Mutating a nanobody against replication initiator protein A

The target is replication initiator protein A from Lachnospiraceae: MMSNQDYMPVECLLVPKALFKDARYCSLSTTAKVLYSLMLDRLRYAAQNKWIDQKGRPYVIYPKSEMIRDLNSTRYRVDYAVSELESMGNMVRVVKDNGRPNRFYINDISKMNEELPV

The starting nanobody, numbered sequentially along its chain, is: QVKLQESGGGLVQPGESLTLSCAVSVRIVNRDPLGWYRQAPGKQREMVASIIGDDRINYLDSVKGRFTVSRDNTKNTVKLQMNSLKPEDTAIYYCNAHIYQDDELDSYWGQGTQVTVSS

The two are predicted to dock like this:
């Protein structure tokens, strides 16, 4: 007989249901929805990784090669998934840094009741 | 070299309409995300409208129902129809496109066009 402890997941990815239910997000590709969820997961550890800018805003470092591996996908599909998230406005903003990994600023849509930025 | 050129800005009265147009110097295809952003003085740039293909469209909540984005891939243009303009719509409007060129997908911006709605 298994206890409640035996049914608890060891590792999982939380995918916001709003990505499928909200008209603002439901048109995103499945790849973009999963990538966004992976970015939110990484954002939870931004402080531990010292991913905080000079204004105290958290960001994520997420190399393209890691996105490709994590999604089990291709460079082409990953590139378009990032562009979808960036083009939807207030979800993700990519800041390029010459010679350094890109910074990804992610807005948690599960907590958003107002537009960013105003 | 990819270039985006906005046109159609100007000074209007509240309630009037403007059509912004953006000419893209290279071929655009349906999966290329295109959009319009705006930046008012002292504020951060914000997405106004985005379009992928002909049916994946998103709007800033405050412009929904008043603004319509469209694209014409045969003319390499994207347009923003702005109806019922309000003073809070005053900003520089920028065209944006994500275009795959030379095995790299990159984001490109126009120089911006000023829209001013008198108060």
């Amino acid at each position: 007989m298994m206890s409640n402890q035996d049914y608890m997941p060891v590792e999982c990815l939380l995918v916001p249901k709003a990505l499928f239910k909200d008209a603002r997000y439901c048109s995103l590709s499945t790849t973009a929805k999963v990538l966004y969820s992976l970015m939110l997961d990484r954002l939870r550890y931004a402080a531990q990784n010292k991913w905080i800018d000079q204004k105290g805003r958290p960001y994520v470092i997420y190399p393209k090669s890691e996105m490709i591996r994590d999604l089990n996908s291709t460079r082409y599909r990953v590139d378009y998934a990032v562009s979808e998230l960036e083009s939807m406005g207030n979800m993700v903003r990519v800041v390029k840094d010459n010679g350094r990994p890109n910074r990804f600023y992610i807005n948690d849509i599960s907590k958003m009741n107002e537009e960013l930025p105003v | 070299q990819v270039k985006l050129q906005e046109s159609g800005g100007g000074l209007v009265q509240p309630g009037e309409s403007l059509t912004l147009s953006c000419a893209v110097s290279v071929r655009i295809v349906n999966r290329d995300p295109l959009g319009w952003y705006r930046q008012a003085p002292g504020k951060q740039r914000e997405m106004v409208a985005s379009i992928i293909g002909d049916d994946r469209i998103n709007y800033l909540d405050s412009v929904k129902g008043r603004f319509t984005v469209s694209r014409d891939n045969t003319k390499n243009t994207v347009k923003l129809q702005m109806n019922s303009l309000k003073p809070e719509d005053t900003a520089i409007y920028y065209c944006n496109a994500h275009i795959y060129q030379d095995d790299e997908l990159d984001s490109y911006w126009g120089q911006g066009t000023q829209v001013t709605v008198s108060s």

All structures and binding changes here come from a model's prediction of each variant's interface, not from measurement.

1. R31I with I52R: probably a worse binder than the starting design, by prediction. In that design, Arg31 in CDR1 hydrogen bonds to target Tyr76 and lies against both it and Tyr80, while Ile52 in CDR2 rests on target Glu84. An arginine near that glutamate looks attractive, but the variant cannot be placed reliably, so there is no evidence that they pair. The starting design remains the parent.

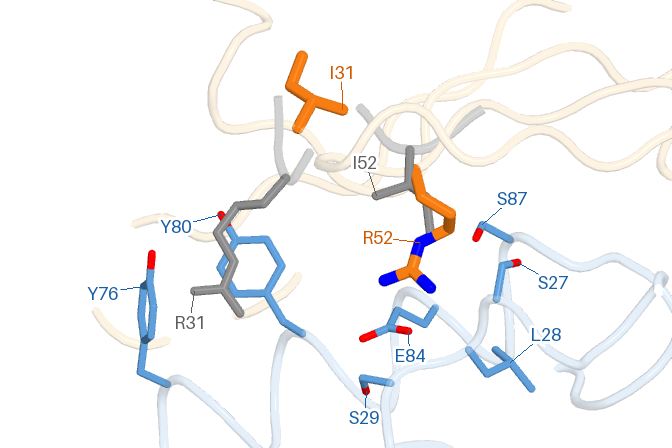
R31I and I52R overlaid on the parent's pose near target Tyr76, Tyr80 and Glu84, with old side chains gray, new ones orange and target residues blue. Dashes in these pictures mark polar contacts in a single prediction; the description keeps to bonds found in a majority of the models.

2. Against the parent, Y100F with E104L likely loses on predicted binding. Both sit in CDR3, where Tyr100 leans on target Tyr76 and Tyr80, and Glu104 grazes target Arg75. The mutations remove a hydroxyl and a negative charge, which may suit this polar surface poorly. With no dependable structure for the variant, neither can be singled out, and both are dropped.

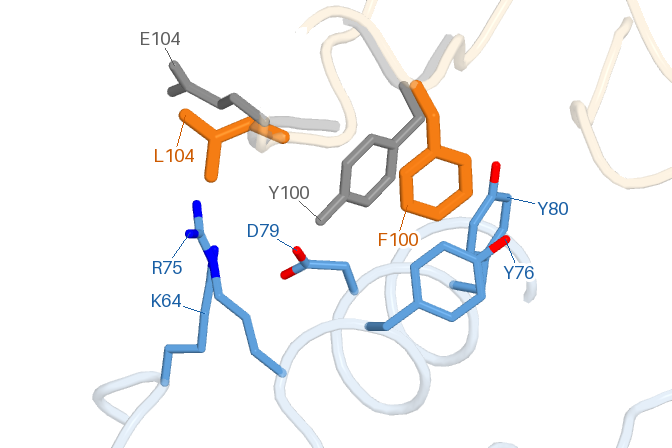
Y100F and E104L overlaid on the parent's pose near target Arg75, Tyr76 and Tyr80.

3. The variant with P33I and S50F is compared with the parent, and its predicted binding is judged better. In CDR1, Ile33 keeps the proline's contacts with target Tyr80 and Ser83 and also reaches Glu84. In CDR2, Phe50 trades a hydrogen bond to the backbone of target Ser87 for packing against Ser87 and Met88. Target Tyr80 loses its hydrogen bond to binder Asp32 but gains bonds to the backbone of binder Arg31 and Gly53. The larger nonpolar side chains plausibly cover this helix more fully, though their contributions cannot be separated. Both are carried forward.

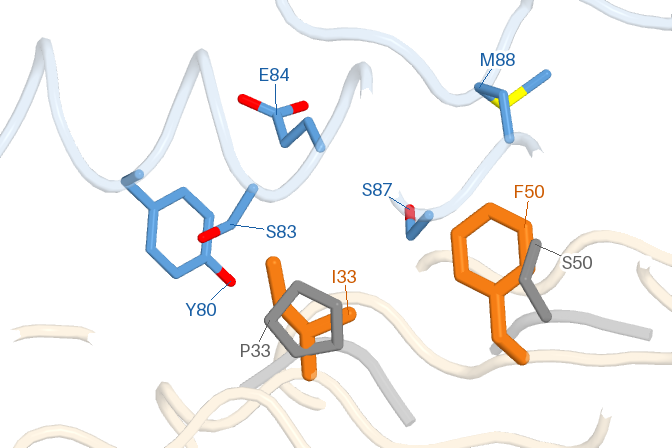
P33I and S50F beside target Tyr80, Ser83, Glu84, Ser87 and Met88.

4. R31I alone: probably a far worse binder than the new parent, according to the model. Binder Arg31 lies against target Tyr76 and uses its backbone to hydrogen bond to target Tyr80. The isoleucine variant has no trustworthy pose. A nonpolar side chain that branches next to the backbone might disturb this part of the loop, but that is an inference. The parent stands.

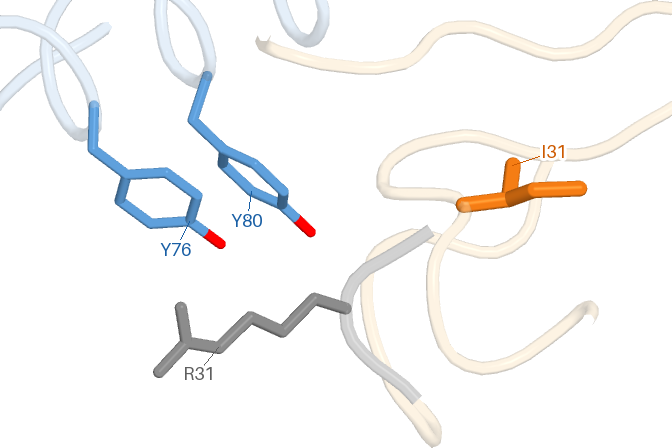
R31I overlaid on the parent's pose near target Tyr76 and Tyr80.

5. Against the parent, I52F with R56M likely loses heavily on predicted binding. Binder Ile52 touches target Tyr80 and Glu84. Arg56, also in CDR2, forms a salt bridge with that glutamate, lies along target Ser27 and hydrogen bonds to its backbone. Methionine cannot replace those polar interactions, and phenylalanine may crowd the site, although the complex is too uncertain to show either effect. Neither mutation is kept.

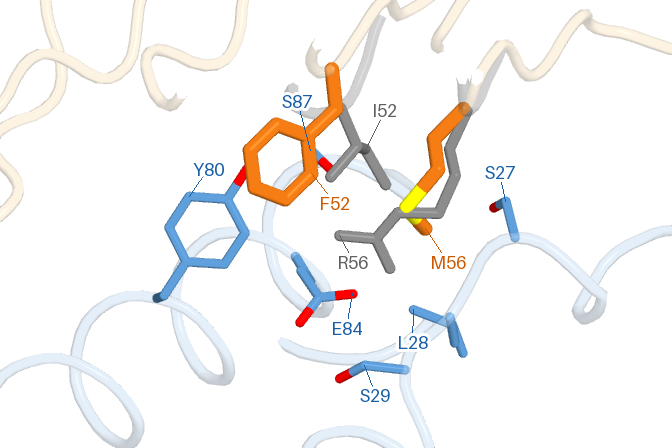
I52F and R56M overlaid on the parent's pose near target Ser27, Tyr80 and Glu84.

6. The N58Y variant is weighed against the parent, and its computed binding is far worse. Asn58 in CDR2 hydrogen bonds to Ser27 in a target loop, whereas the tyrosine variant has no convincing placement. This single mutation suggests that a compact amide fits where a large ring does not, even a ring bearing a hydroxyl. Asparagine stays.

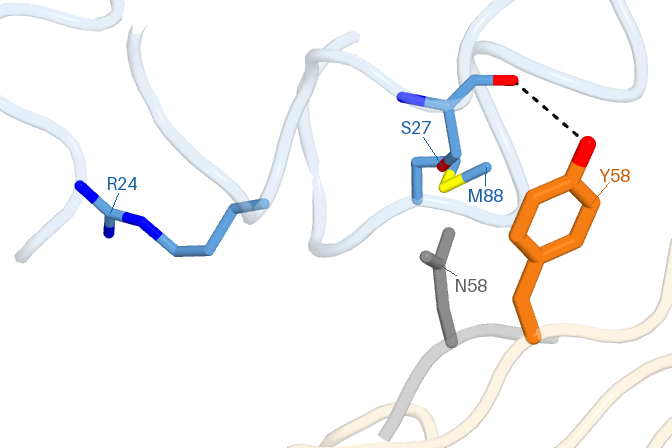
N58Y beside target Arg24, Ser27 and Met88.

7. Y100R: probably a better binder than the parent, as modelled. Binder Tyr100 simply rests against target Tyr76. Arginine preserves that contact, adds a hydrogen bond to the same residue's backbone and forms a salt bridge with target Asp79. It also comes close to the like charge of target Arg75, but the new polar interactions appear to outweigh any repulsion. Y100R joins the parent.

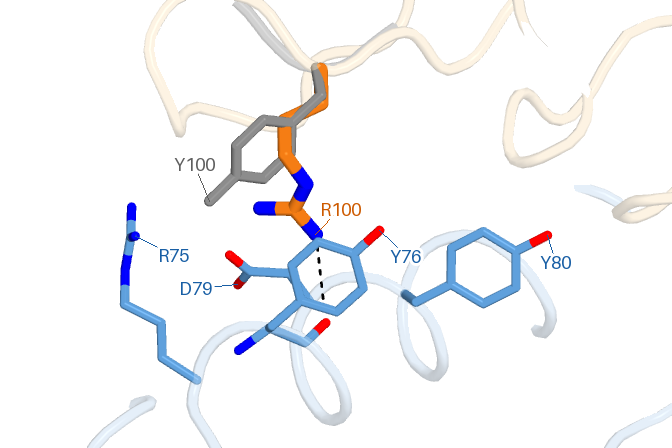
Y100R beside target Arg75, Tyr76, Asp79 and Tyr80.

8. Against the parent, R56K with L105K is expected to lose on binding by a wide margin. Lysine retains the charge of binder Arg56, but may be unable to engage target Ser27 and Glu84 together as arginine does. In CDR3, the other lysine puts a charge where Leu105 nestles against target Asp79 and Tyr80. No reliable pose emerges to support either explanation, and the parent is unchanged.

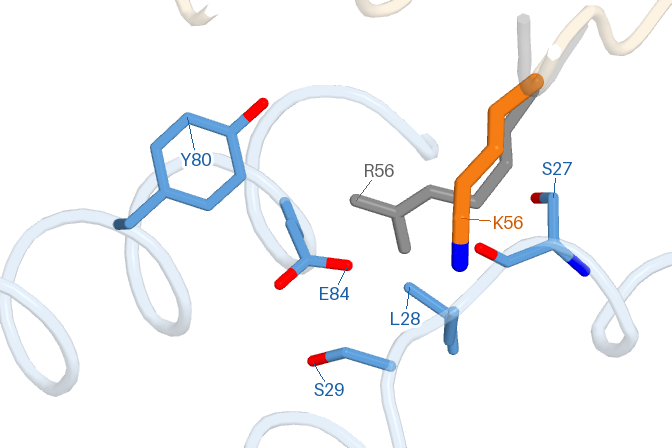
R56K overlaid on the parent's pose near target Ser27, Tyr80 and Glu84.

9. The variant with F50Q and R100N is assessed against the parent, and its predicted binding is far worse. The binder gives up the Phe50 ring that covers target Ser87, along with the length and charge that let Arg100 reach target Tyr76 and Asp79. Either loss could matter, but the new amides cannot be located with confidence. Both mutations are discarded.

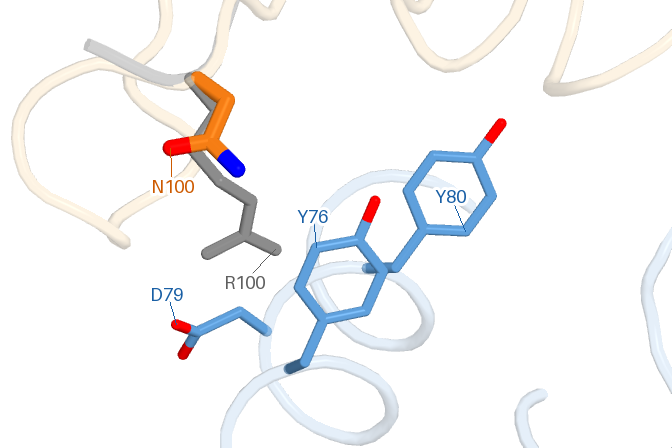
R100N overlaid on the parent's pose near target Tyr76, Asp79 and Tyr80.

10. I52L with R56G: probably a worse binder, on the model's estimate. Binder Leu52 contacts target Ser27 and Leu28, where isoleucine meets Tyr80 and Glu84. Binder Gly56 only brushes target Ser27, losing both the hydrogen bond there and the salt bridge to Glu84. Target Tyr80 also loses its bonds to the backbone of binder Arg31 and Gly53. New contacts elsewhere apparently do not compensate, and the parent is retained.

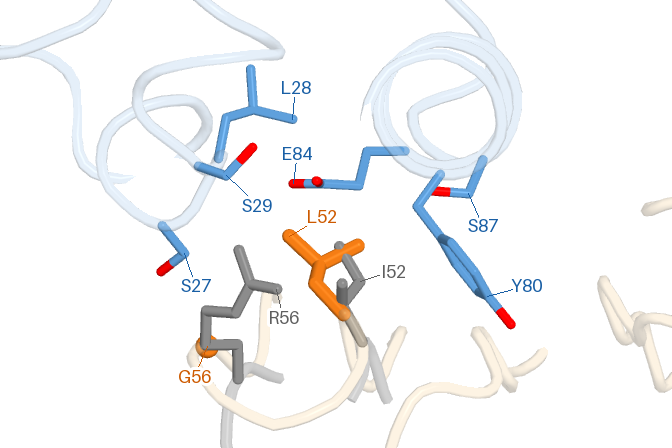
I52L and R56G beside target Ser27, Leu28, Tyr80 and Glu84.

11. Against the parent, I33F with H98L likely loses a great deal of predicted binding. Binder Ile33 fits against target Tyr80, Ser83 and Glu84, while His98 in CDR3 hydrogen bonds to target Ser83 and touches Glu86. Phenylalanine may be too large, and a leucine side chain cannot form that bond. The variant's placement is too doubtful to confirm either idea, and neither mutation goes forward.

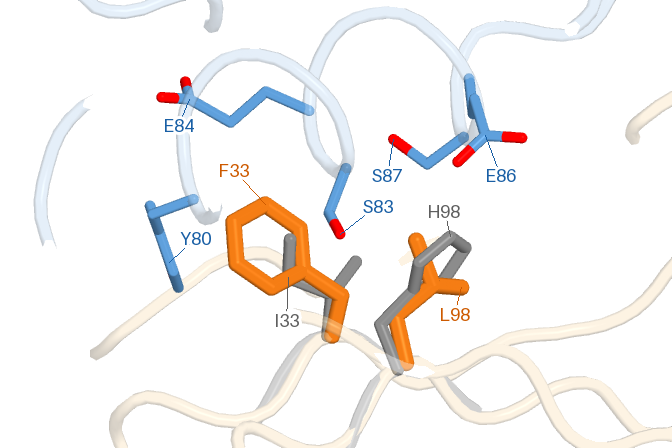
I33F and H98L overlaid on the parent's pose near target Tyr80, Ser83, Glu84 and Glu86.

12. The variant with N58W and L105V is set against the parent, and its modelled binding is judged far worse. Binder Trp58 lies against target Arg24, giving up asparagine's hydrogen bond to target Ser27 and its contact with Met88. Binder Val105 still touches target Asp79 and Tyr80, but the backbone bond from binder Arg31 to that tyrosine disappears. A poorly tolerated ring at position 58 would agree with round 6, though the shorter valine may contribute. The parent stands.

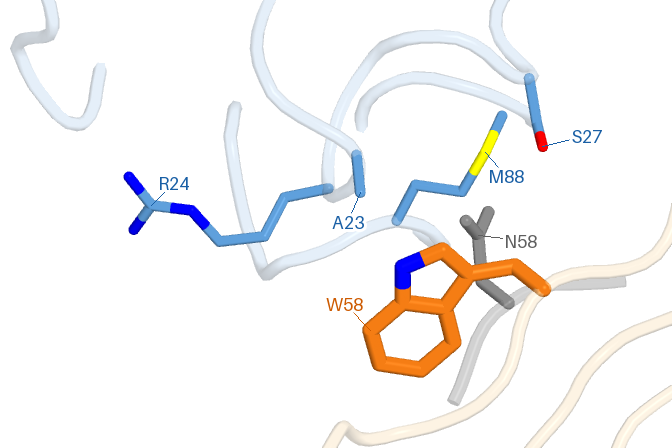
N58W beside target Ala23, Arg24, Ser27 and Met88.

13. R31S with I57M: probably a better binder than the parent, by prediction. Binder Ser31 loses arginine's contacts with target Tyr76 but keeps the backbone hydrogen bond to Tyr80. In CDR2, Met57 just reaches target Met88, where isoleucine makes no consistent contact. Binder Phe50 and Ile52 now also meet that methionine, and Ile52 leaves target Tyr80. Closer packing around Met88 may explain the gain, but neither mutation is tested alone. Since Arg31 proves replaceable here, round 4 may reflect a problem with isoleucine itself. Both mutations enter the parent.

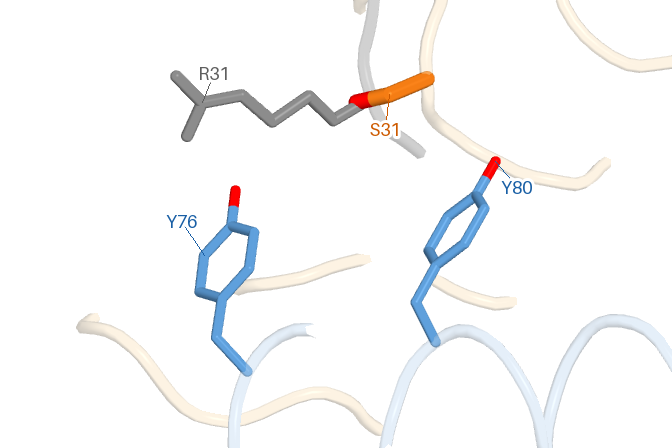
R31S beside target Tyr76 and Tyr80.

14. Against the parent, S31Y with N58W likely loses on computed binding. Binder Tyr31 keeps the backbone bond to target Tyr80 and adds packing against it. Binder Trp58 settles on target Met88 and Gly89, but lacks asparagine's hydrogen bonds to the backbone of target Arg24 and Met88. Those lost bonds are a plausible cause, although the tyrosine could share responsibility. Neither mutation is kept.

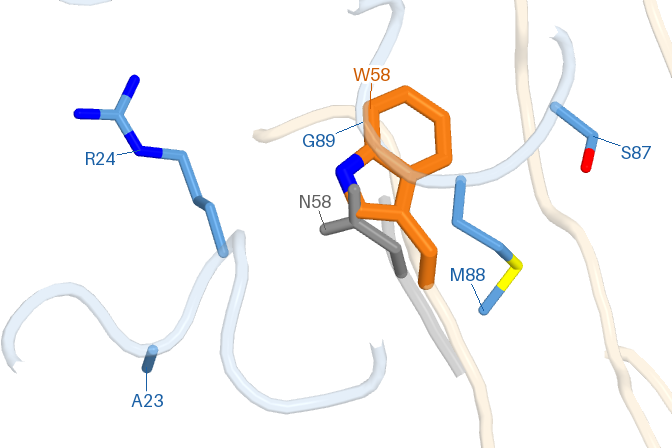
N58W beside target Arg24, Ser87, Met88 and Gly89.

15. The L105F variant is compared with the parent, and its predicted binding is far worse. Binder Phe105 retains leucine's contacts with target Asp79 and Tyr80 and even adds Ser83. However, binder Arg100 loses its hydrogen bond to the backbone of target Tyr76, and binder Gln44 and Asn58 lose packing against target Val118 and Arg24, respectively. The larger ring may gain local contact at the expense of the wider fit. Leucine stays.

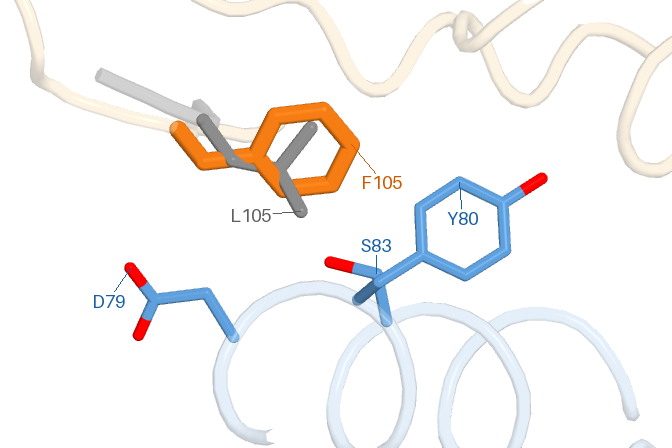
L105F beside target Asp79, Tyr80 and Ser83.

16. F50Q with I52L: probably a far worse binder, as computed. Binder Gln50 hydrogen bonds to target Ser87, replacing the ring's packing against Ser87 and Met88. Binder Leu52 touches target Ser27 instead of Met88, and binder Ser31 now bonds to target Tyr80 through its side chain rather than its backbone. Both mutations withdraw nonpolar contact from target Met88, which the new hydrogen bonds seemingly cannot offset. The parent is retained.

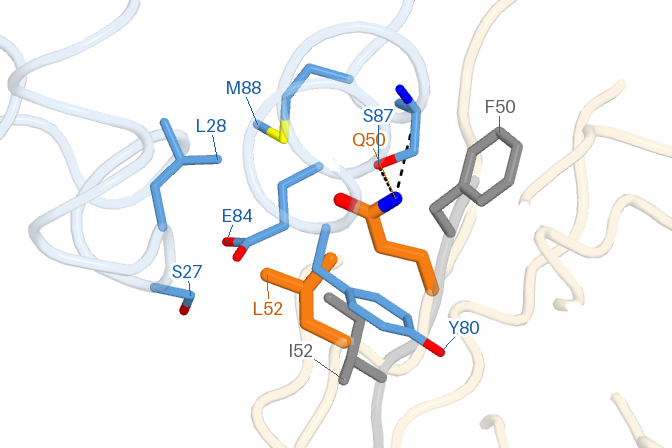
F50Q and I52L beside target Ser27, Glu84, Ser87 and Met88.

The best design overall comes from round 13 and carries R31S, P33I, S50F, I57M and Y100R. Its interface is modelled with confidence, and it is predicted to bind far better than the starting nanobody.

Its sequence is: QVKLQESGGGLVQPGESLTLSCAVSVRIVNSDILGWYRQAPGKQREMVAFIIGDDRMNYLDSVKGRFTVSRDNTKNTVKLQMNSLKPEDTAIYYCNAHIRQDDELDSYWGQGTQVTVSS

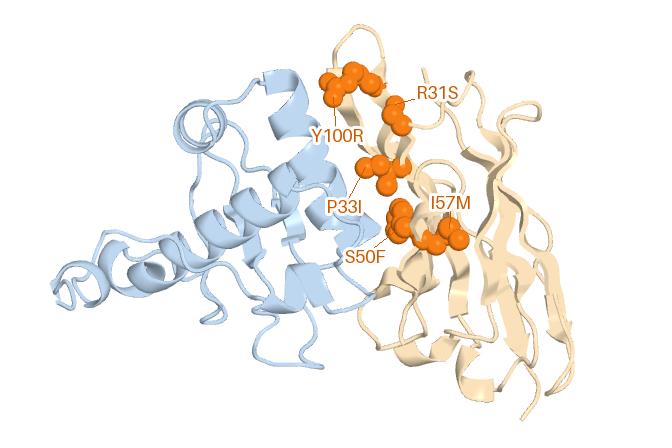
The whole final complex, with the target pale blue, the binder pale orange and side chains that differ from the start shown as orange spheres.

The predictions favor a binder that covers the target's helical surface from Arg75 to Met88 with well-sized nonpolar side chains. Binder Ile33 meets target Tyr80, Ser83 and Glu84, binder Leu105 meets target Asp79 and Tyr80, and binder Phe50 and Ile52 gather around target Met88. Methionine at binder position 57 is favored in combination with a small serine at 31, whose backbone bonds to target Tyr80.

Around this packing, the predictions favor specific polar groups. Binder Arg56 links target Ser27 and Glu84, a compact Asn58 bonds to the target backbone at Arg24 and Met88, and His98 bonds to target Ser83. Binder Arg100 engages target Tyr76, although its earlier salt bridge to Asp79 is absent from the final model, and binder Glu104 pairs with target Arg75.

The clearest things to avoid, each tested alone, are isoleucine at binder position 31, tyrosine at 58 and phenylalanine at 105. Paired mutations also argue, less directly, against tryptophan at 58, glutamine at 50 and replacing Ile52 or Arg56. On this target, the predictions favor added bulk where the surrounding network of hydrogen bonds can accommodate it.